# Mutating an antibody Fv against a DRTGG domain-containing protein

The starting design is an antibody Fv that sits across several helices and loops of a DRTGG domain-containing protein from Eubacteriales. The target sequence may be just one domain of that protein. All structures and binding effects here are computed, not measured.

Target: MTNLELEGLGFVPAGPVPEHEVTGGFCCDLLSWAMSRCTEGKVWFTVMGNINTVAVASLADAAAVVLCQEATWMPDALERAAQQGVALFTTDLPAYEAALVLARRLGQL

Starting design: VH: QVQLLQSGAELVRPGASVTLSCKASGYTSTDFEFHWVKQTPVRGLDWIGAFETYSGATASNQKVKGRAILTADKSSSTAYMELRSLTSEDSAVYYCTRWDAFEGLHVWGTGTTVTVSS VL: DVLMTQTPLSLPVSLGGQASISCRSSQSLSKSISNRVLEWYLQKPGQSPKLLIYKASNRFSGVPDRFSGSGSGTDFTLKISRVETEDLGVYYCFQSAGSPHTFGGGTKLEIK

In silico complex, binder last:
């Protein structure tokens, strides 16, 4: 699947969605750990809506970042994501529940 | 320009606790990841742990797990490390540092010397 | 823990000479991970550590081009051409690929 299908799963785009293959899900709320453990094509579920989250996602070549639990993206993060081609989304779901939605779509459940 | 101002030197007895502070200034957001690093002449630099101010998430070196408590106060832009049950092995200089996704640990405080002596 | 072994522990050099410092990890790091999570720091006498190299080979802003980093997997090298007096101090490698994050034991660069 690609990240273009994430809207159909109920994840709301927060800007342009440059197409990227999805390789799996990833959950992390500590940026330095995400930097070393997020890999290409991951959909990253987090509550950290700042510019550094976007930087990590760009460097890791993540397929998307989904901001969970009604958290909001900072304006500078949205601008940087558009510049660097990082797809951002939001959801009202907690990270675990959001990850399960993706895992079901990927046939991992 | 981001600066990290650390609390002053500490002289403490074995078995006591100490709380070190690290105030960040000169940045536009309080949402940063702070790391703590211990330094001794024998062992050099030892990573202690990290605290993410946005999420409240923390990680710590297993050597200090349960004794090192990392927190922050976003309103004062201050990170804290409490070390409990001190021994002479805890005598060291302790640095706070701020992590950045592109350039790692590029902002460092000046260090706080902790001396554990009876 | 990922052990970072630095050699040598002490490195005397002549002014204007070349220095080479080795850092070896106890576990193989992937090329992409090692490139993102391996750094070199210099601590000059009486100062806090300062970043020299990030992502294994990228010089931090203001670091002279006589410093170069290389390596992947388990083996990483910092080279300093034309050593100057301001280069004296202790050099540390650092990895954040594993938990805990770990520093090498340090290499003291000194003039012969």
């Amino acid at each position: 699947m690609t990240n273009l299908e994430l809207e159909g799963l109920g994840f709301v785009p927060a800007g342009p969605v440059p197409e990227h293959e999805v390789t799996g899900g990833f959950c992390c709320d500590l940026l330095s750990w995400a930097m070393s453990r997020c890999t290409e094509g991951k959909v990253w579920f987090t509550v950290m809506g700042n510019i550094n989250t976007v930087a990590v996602a760009s460097l890791a070549d993540a397929a998307a970042v989904v901001l969970c639990q009604e958290a909001t993206w900072m304006p500078d993060a949205l601008e940087r994501a558009a510049q660097q081609g990082v797809a951002l989304f939001t959801t009202d779901l907690p990270a675990y529940e959001a990850a399960l939605v993706l895992a079901r779509r990927l046939g991992q459940l | 320009q981001v600066q990290l101002l650390q609390s002053g030197a500490e002289l403490v007895r074995p078995g006591a606790s100490v709380t070190l502070s690290c105030k960040a200034s000169g940045y536009t957001s309080t949402d940063f990841e702070f790391h703590w690093v211990k330094q001794t002449p024998v062992r050099g630099l030892d990573w202690i742990g990290a605290f993410e101010t946005y999420s409240g998430a923390t990680a710590s070196n297993q050597k200090v797990k349960g004794r090192a408590i990392l927190t922050a106060d976003k309103s004062s832009s201050t990170a804290y490390m409490e070390l409990r049950s001190l021994t002479s092995e805890d005598s060291a200089v302790y640095y706070c540092t701020r992590w950045d996704a592109f350039e790692g640990l590029h902002v460092w405080g000046t260090g706080t010397t902790v001396t554990v002596s009876s | 823990d990922v052990l970072m072994t630095q050699t040598p522990l002490s490195l005397p050099v002549s002014l204007g000479g070349q220095a080479s410092i080795s850092c070896r990890s106890s576990q193989s790091l992937s090329k992409s991970i090692s490139n993102r999570v391996l750094e070199w720091y210099l601590q000059k006498p009486g100062q806090s550590p300062k970043l020299l190299i990030y992502k294994a080979s990228n010089r931090f802003s203001g670091v002279p081009d006589r410093f170069s980093g290389s390596g992947s997997g388990t083996d990483f090298t910092l080279k300093i051409s034309r050593v100057e007096t301001e280069d004296l101090g202790v050099y540390y490698c650092f990895q954040s690929a594993g938990s805990p994050h770990t520093f090498g034991g340090g290499t003291k660069l000194e003039i012969k």

Binder residues are marked HC (heavy chain) or LC (light chain) and numbered sequentially along each chain. Unmarked residues belong to the target.

In CDR-H1, HC Glu33 rests against Leu30 and Ser32, hydrogen bonding to Ser32 and to the backbone of Leu31 and Ser32. CDR-H2 covers Asp29, Trp33 and the loop from Val47 to Gly49. In CDR-H3, HC Trp99 lies against Leu31, Ser32 and Met35, while HC Phe102 meets Ala55 and Leu59. The light chain contacts Met35 and Ser36.

Each variant is made from the running best, initially this design, and compared with it.

## HC Phe32→Pro and HC Glu33→Pro

What do adjacent prolines do in CDR-H1?

Prediction: The pair weakens binding severely and is dropped. HC Phe32 has no steady target contact to lose, but HC Glu33 supplies hydrogen bonds to Leu31 and Ser32 that a proline side chain cannot make. Prolines may also distort the loop. The model finds no reliable placement for this variant, and the two effects cannot be separated.

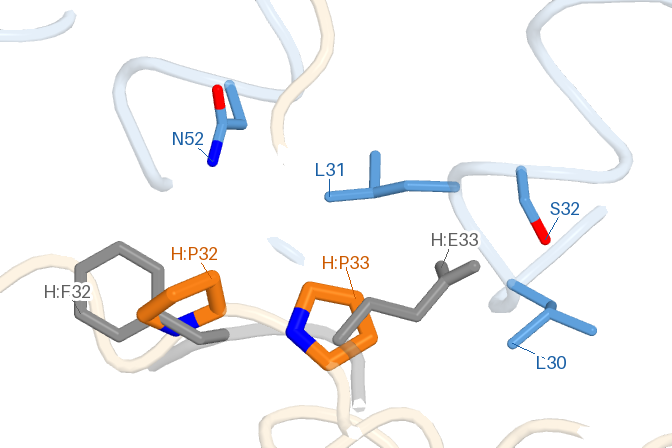
HC Phe32→Pro and HC Glu33→Pro near Leu30, Leu31, Ser32 and Asn52, with old side chains gray, new ones orange and target residues blue. Dashes in these pictures mark polar contacts in a single prediction; the text counts only contacts that most of the models share.

## LC Ser96→Gly and LC Ser99→Asn

How does CDR-L3 respond when one serine shrinks and another grows?

Prediction: The complex is stabilized, and this variant becomes the running best. LC Ser96 gives up its backbone hydrogen bond to Ser36, and the glycine only grazes Ser32 and Ser36. LC Asn99 settles against Trp33, which the serine merely brushed. Elsewhere, LC Arg36 gains a hydrogen bond to the Met35 backbone and contact with Ala60. These gains may outweigh the lost bond, though neither mutation can be credited alone.

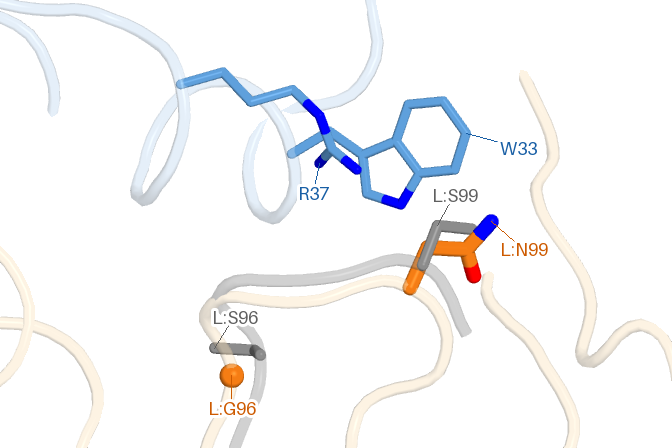
LC Ser96→Gly and LC Ser99→Asn, with Trp33 and Arg37.

## LC His101→Phe

Does a nonpolar ring suit this CDR-L3 position?

Prediction: Binding strengthens, so the phenylalanine is carried forward. The histidine only skims Ser32 and Trp33, whereas LC Phe101 fits against both. A slightly larger, more hydrophobic ring probably makes a better partner for the broad indole of Trp33.

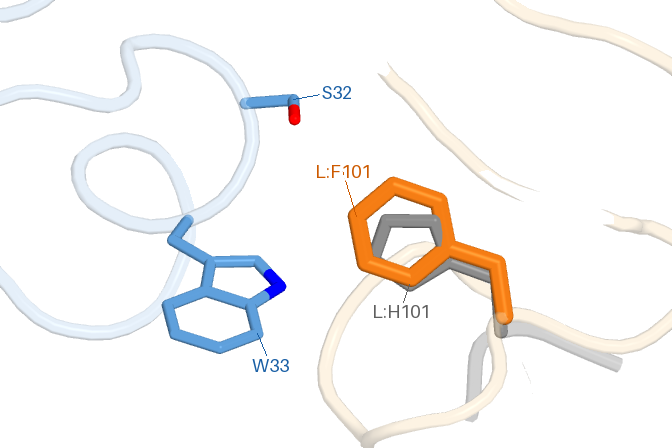
LC His101→Phe beside Ser32 and Trp33.

## LC Ala56→Leu

What follows from a larger aliphatic side chain in CDR-L2?

Prediction: This variant is more likely to bind and takes over as the running best. Neither alanine nor leucine makes steady contact with the target, but HC Phe102 now reaches the hydrophobic Ile51. The leucine may influence how CDR-H3 sits, although the contacts do not show how.

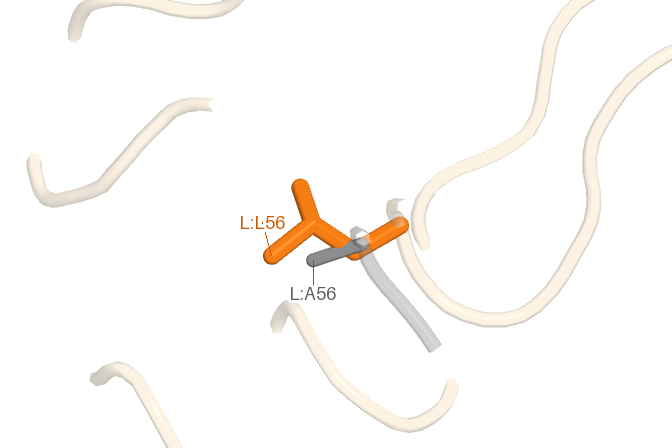
LC Ala56→Leu, with no target residue close enough to draw.

## HC Ala59→Phe

What happens when an aromatic ring replaces this CDR-H2 methyl group?

Prediction: The mutation destabilizes the complex, and the alanine stays. HC Ala59 already lies against Trp33. The phenylalanine keeps that contact and adds Leu30, while LC Ala97 gains a backbone hydrogen bond to Arg37. These additions do not explain the setback. The ring may be too bulky to fit without strain.

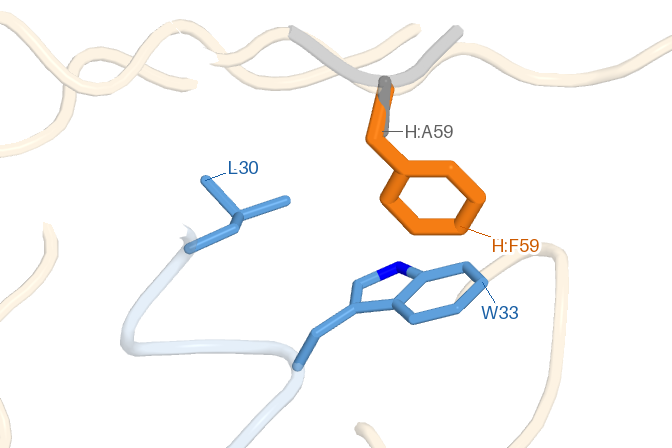
HC Ala59→Phe next to Leu30 and Trp33.

## HC Thr58→Trp

How does the neighboring CDR-H2 position take a tryptophan?

Prediction: Binding is essentially unchanged, and the running best stands. The threonine has only a glancing contact with Leu30, and the tryptophan finds no lasting partner. Its ring probably points away from the target.

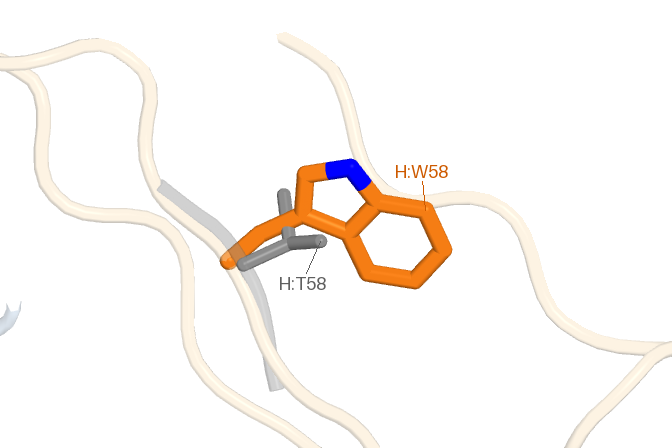
HC Thr58→Trp, with no target residue within drawing range.

## HC Glu33→Leu

What comes of exchanging this CDR-H1 carboxylate for a hydrocarbon of similar size?

Prediction: The variant is far less likely to bind and is discarded. Leucine could in principle rest against Leu30, but it cannot accept the glutamate's hydrogen bonds from Leu31 and Ser32. No dependable binding pose emerges. Since this mutation comes alone, it shows that the design's modelled binding depends on HC Glu33.

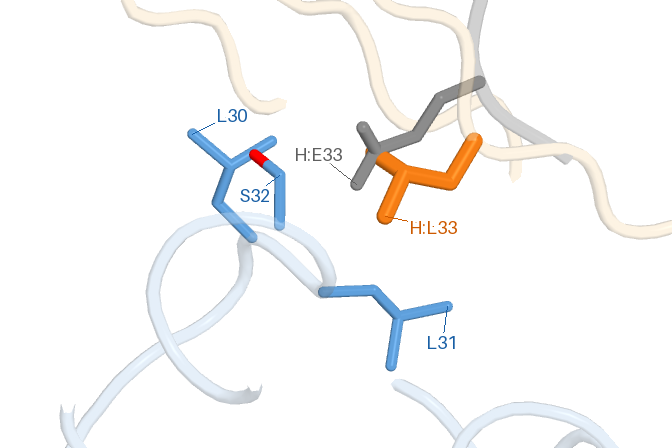
HC Glu33→Leu near Leu30, Leu31 and Ser32.

## HC Glu33→Phe

How does an aromatic ring fare at the same position?

Prediction: Binding again weakens drastically, so the glutamate remains. The model cannot place this variant with confidence either. Phenylalanine offers more surface but no acceptor for the backbone NH groups of Leu31 and Ser32. Together with proline and leucine, it suggests that this site needs hydrogen bonding that nonpolar surface cannot replace.

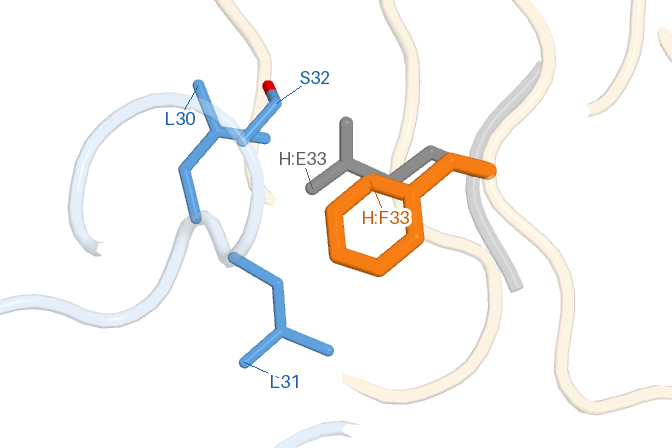
HC Glu33→Phe near Leu30, Leu31 and Ser32, with the variant laid onto the earlier design's pose.

## HC Asp100→Thr and HC His106→Asp

What is the effect of moving an acidic group along CDR-H3?

Prediction: The pair strengthens binding, giving a new running best. HC Thr100 brushes Asn52 just as the aspartate did, and neither residue at HC position 106 engages the target. The gain appears in CDR-H1, where HC Asp31 forms a backbone hydrogen bond to Asn52. A small adjustment of the loops could be responsible, but which mutation matters is unresolved.

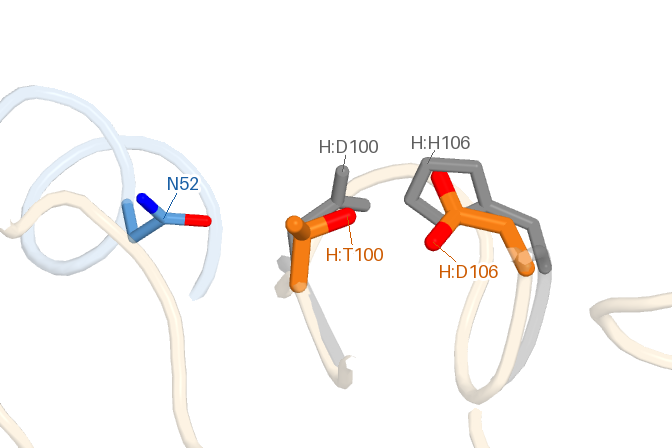
HC Asp100→Thr and HC His106→Asp, with Asn52.

## HC Phe32→Leu, HC Tyr54→Lys and LC Lys31→Glu

What do these mutations in CDR-H1, CDR-H2 and CDR-L1 do together?

Prediction: They stabilize the complex, and all three are kept. HC position 32 and LC position 31 have no steady target contact before or after. In the running best, HC Tyr54 spans Met48, Gly49 and Asn50, while the lysine retains only Met48, presumably through its aliphatic stem.

HC Asp31 trades its backbone bond to Asn52 for a hydrogen bond to Asn50. HC Ala57 gains contact with Leu30 as HC Glu52 loses it, and HC Ser55 leaves Met48. Removing the ring may free Asn50 for its new partner, but the benefit can only be assigned to the set.

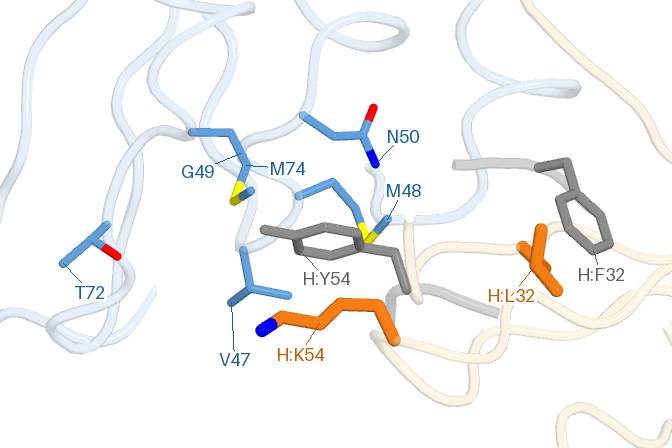
HC Tyr54→Lys and HC Phe32→Leu, with nearby residues including Val47, Met48, Gly49 and Asn50.

## HC Glu33→Pro, HC Ser55→Arg and LC Gly98→Glu

What results from a CDR-H1 proline combined with new charges in CDR-H2 and CDR-L3?

Prediction: The complex is greatly destabilized, and none of the mutations is retained. Beforehand, HC Glu33 bonds to Leu31 and Ser32, HC Ser55 bonds to the Asp29 backbone, and LC Gly98 grazes Arg37. Afterward, the pose is too uncertain to read contacts from. Losing HC Glu33 is probably enough to explain this, so the variant says little about the other two mutations.

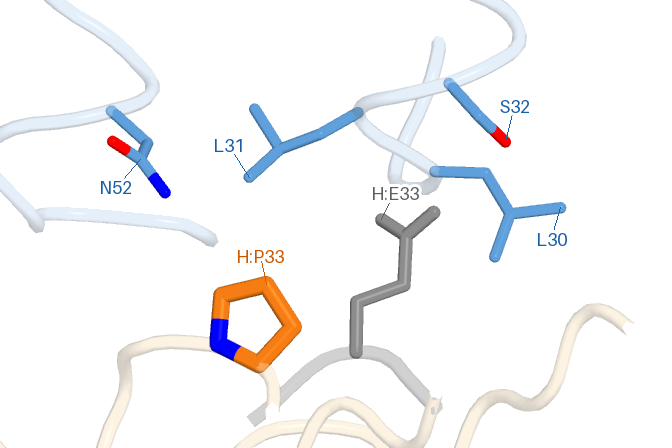
HC Glu33→Pro with Leu30, Leu31, Ser32 and Asn52.

## LC Leu29→Phe

Does swapping an aliphatic side chain for an aromatic one matter in CDR-L1?

Prediction: The likelihood of binding stays about level, and the leucine remains. Neither side chain has a steady target contact, so the ring appears to be tolerated without adding to the interface.

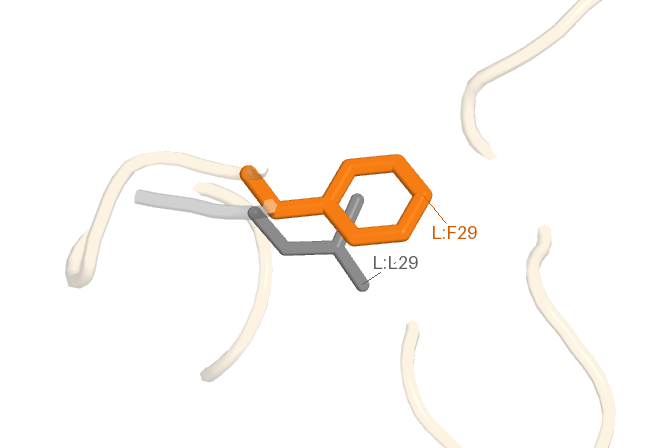
LC Leu29→Phe, with no target residue near enough to show.

## HC Lys54→Tyr, HC Thr100→Asp and LC Gly96→Ala

What happens when two starting residues return alongside an alanine in CDR-L3?

Prediction: Binding weakens sharply, and the running best is unchanged. HC Tyr54 keeps the lysine's Met48 contact and adds a hydrogen bond to the Gly49 backbone. LC Ala96 makes a backbone hydrogen bond to Ser36, which the glycine only brushed, and HC Asp100 still just skims Asn52. HC Ser55 regains Met48, and LC Val37 regains Ser36.

CDR-H3, however, loses ground. HC Ala101 gives up its backbone hydrogen bond to Asn52, and HC Phe102 parts from Ile51 and Asn52. That grip may be worth more than the gains, though no single mutation can be blamed.

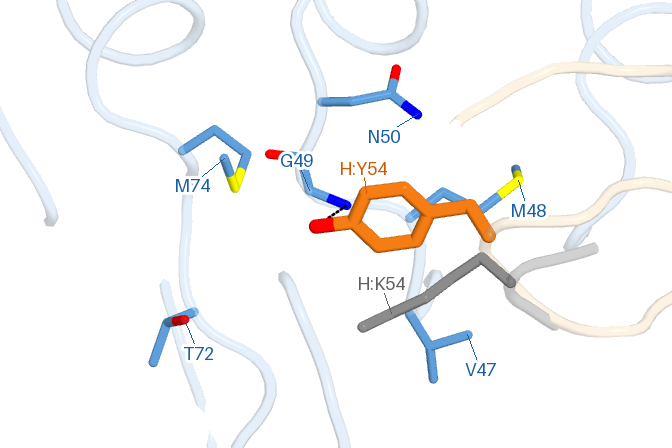
HC Lys54→Tyr, with nearby residues including Val47, Met48, Gly49 and Asn50.

## HC Ser55→Arg

How does this CDR-H2 arginine behave on its own?

Prediction: It makes binding less likely, so the serine stays. HC Ser55 nestles against Asp29 and hydrogen bonds to its backbone. Despite its positive charge, the arginine leaves Asp29, reaching Val47 and hydrogen bonding to Gln69. HC Lys54 gains a bond to the Val47 backbone and HC Glu52 regains Leu30, but HC Asp31 loses its bond to Asn50. A short hydroxyl side chain seems to suit this spot better than a long, flexible one.

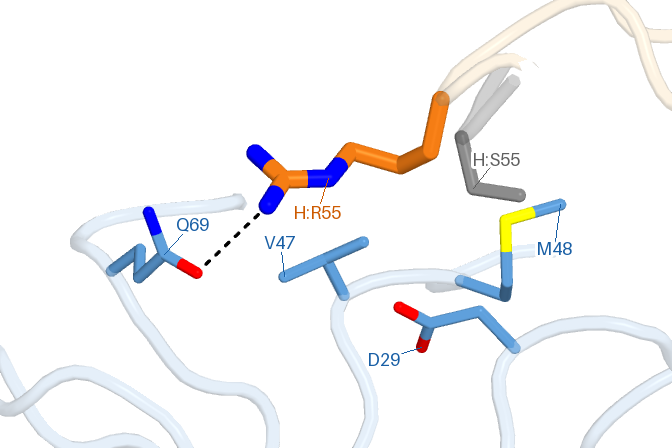
HC Ser55→Arg among Asp29, Val47, Met48 and Gln69.

## HC His35→Tyr and LC Val37→Tyr

What does a tyrosine in each of CDR-H1 and CDR-L1 do?

Prediction: The pair strongly destabilizes the complex and is set aside. HC Tyr35 presses against Ser32 and hydrogen bonds to it, where the histidine made only slight contact. LC Tyr37 meets Met35, as the valine did. Meanwhile, LC Arg36 loses its hydrogen bond to the Cys38 backbone and its contact with Ala60. One or both rings may crowd the interface and displace that arginine.

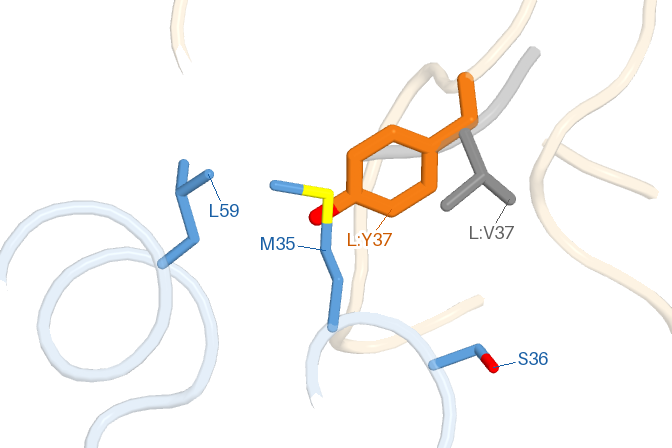
LC Val37→Tyr near Met35, Ser36 and Leu59.

## The overall best design

Final design: VH: QVQLLQSGAELVRPGASVTLSCKASGYTSTDLEFHWVKQTPVRGLDWIGAFETKSGATASNQKVKGRAILTADKSSSTAYMELRSLTSEDSAVYYCTRWTAFEGLDVWGTGTTVTVSS VL: DVLMTQTPLSLPVSLGGQASISCRSSQSLSESISNRVLEWYLQKPGQSPKLLIYKLSNRFSGVPDRFSGSGSGTDFTLKISRVETEDLGVYYCFQGAGNPFTFGGGTKLEIK

This design carries HC Phe32→Leu, HC Tyr54→Lys, HC Asp100→Thr and HC His106→Asp, together with LC Lys31→Glu, LC Ala56→Leu, LC Ser96→Gly, LC Ser99→Asn and LC His101→Phe. By the model, it is far more likely to bind than the starting design, and its interface is predicted with confidence.

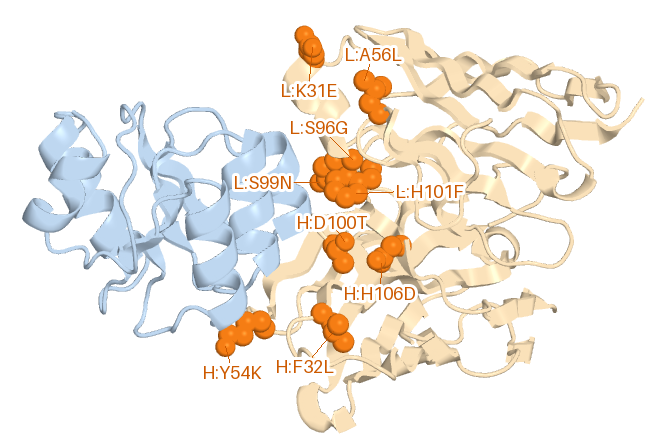
The whole final complex, with the target pale blue, the binder pale orange and side chains that differ from the start as orange spheres.

## What this target wants from a binder

Above all, the predictions favor glutamate at HC position 33, hydrogen bonded to Leu31 and Ser32. They also favor small side chains in CDR-H2, with HC Ser55 at the Asp29 backbone and HC Ala59 against Trp33.

Aromatic rings cover much of the helical surface. LC Phe101 joins LC Asn99 at Trp33, HC Trp99 lies over Leu31, Ser32 and Met35, and HC Phe102 meets Ile51, Asn52, Ala55 and Arg80. Polar links complete the modelled interface: HC Asp31 to Asn50, the HC Ala101 backbone to Asn52, the LC Ala97 backbone to Ser36, and LC Arg36 to the backbone of Met35 and Cys38. Away from the target, leucine is favored over alanine at LC position 56.

The predictions argue against nonpolar replacements for HC Glu33, arginine at HC position 55, phenylalanine at HC position 59, and paired tyrosines at HC position 35 and LC position 37. They also disfavor combining HC Tyr54, HC Asp100 and LC Ala96. A new contact appears to help only when it fits the space and leaves the main surrounding interactions in place.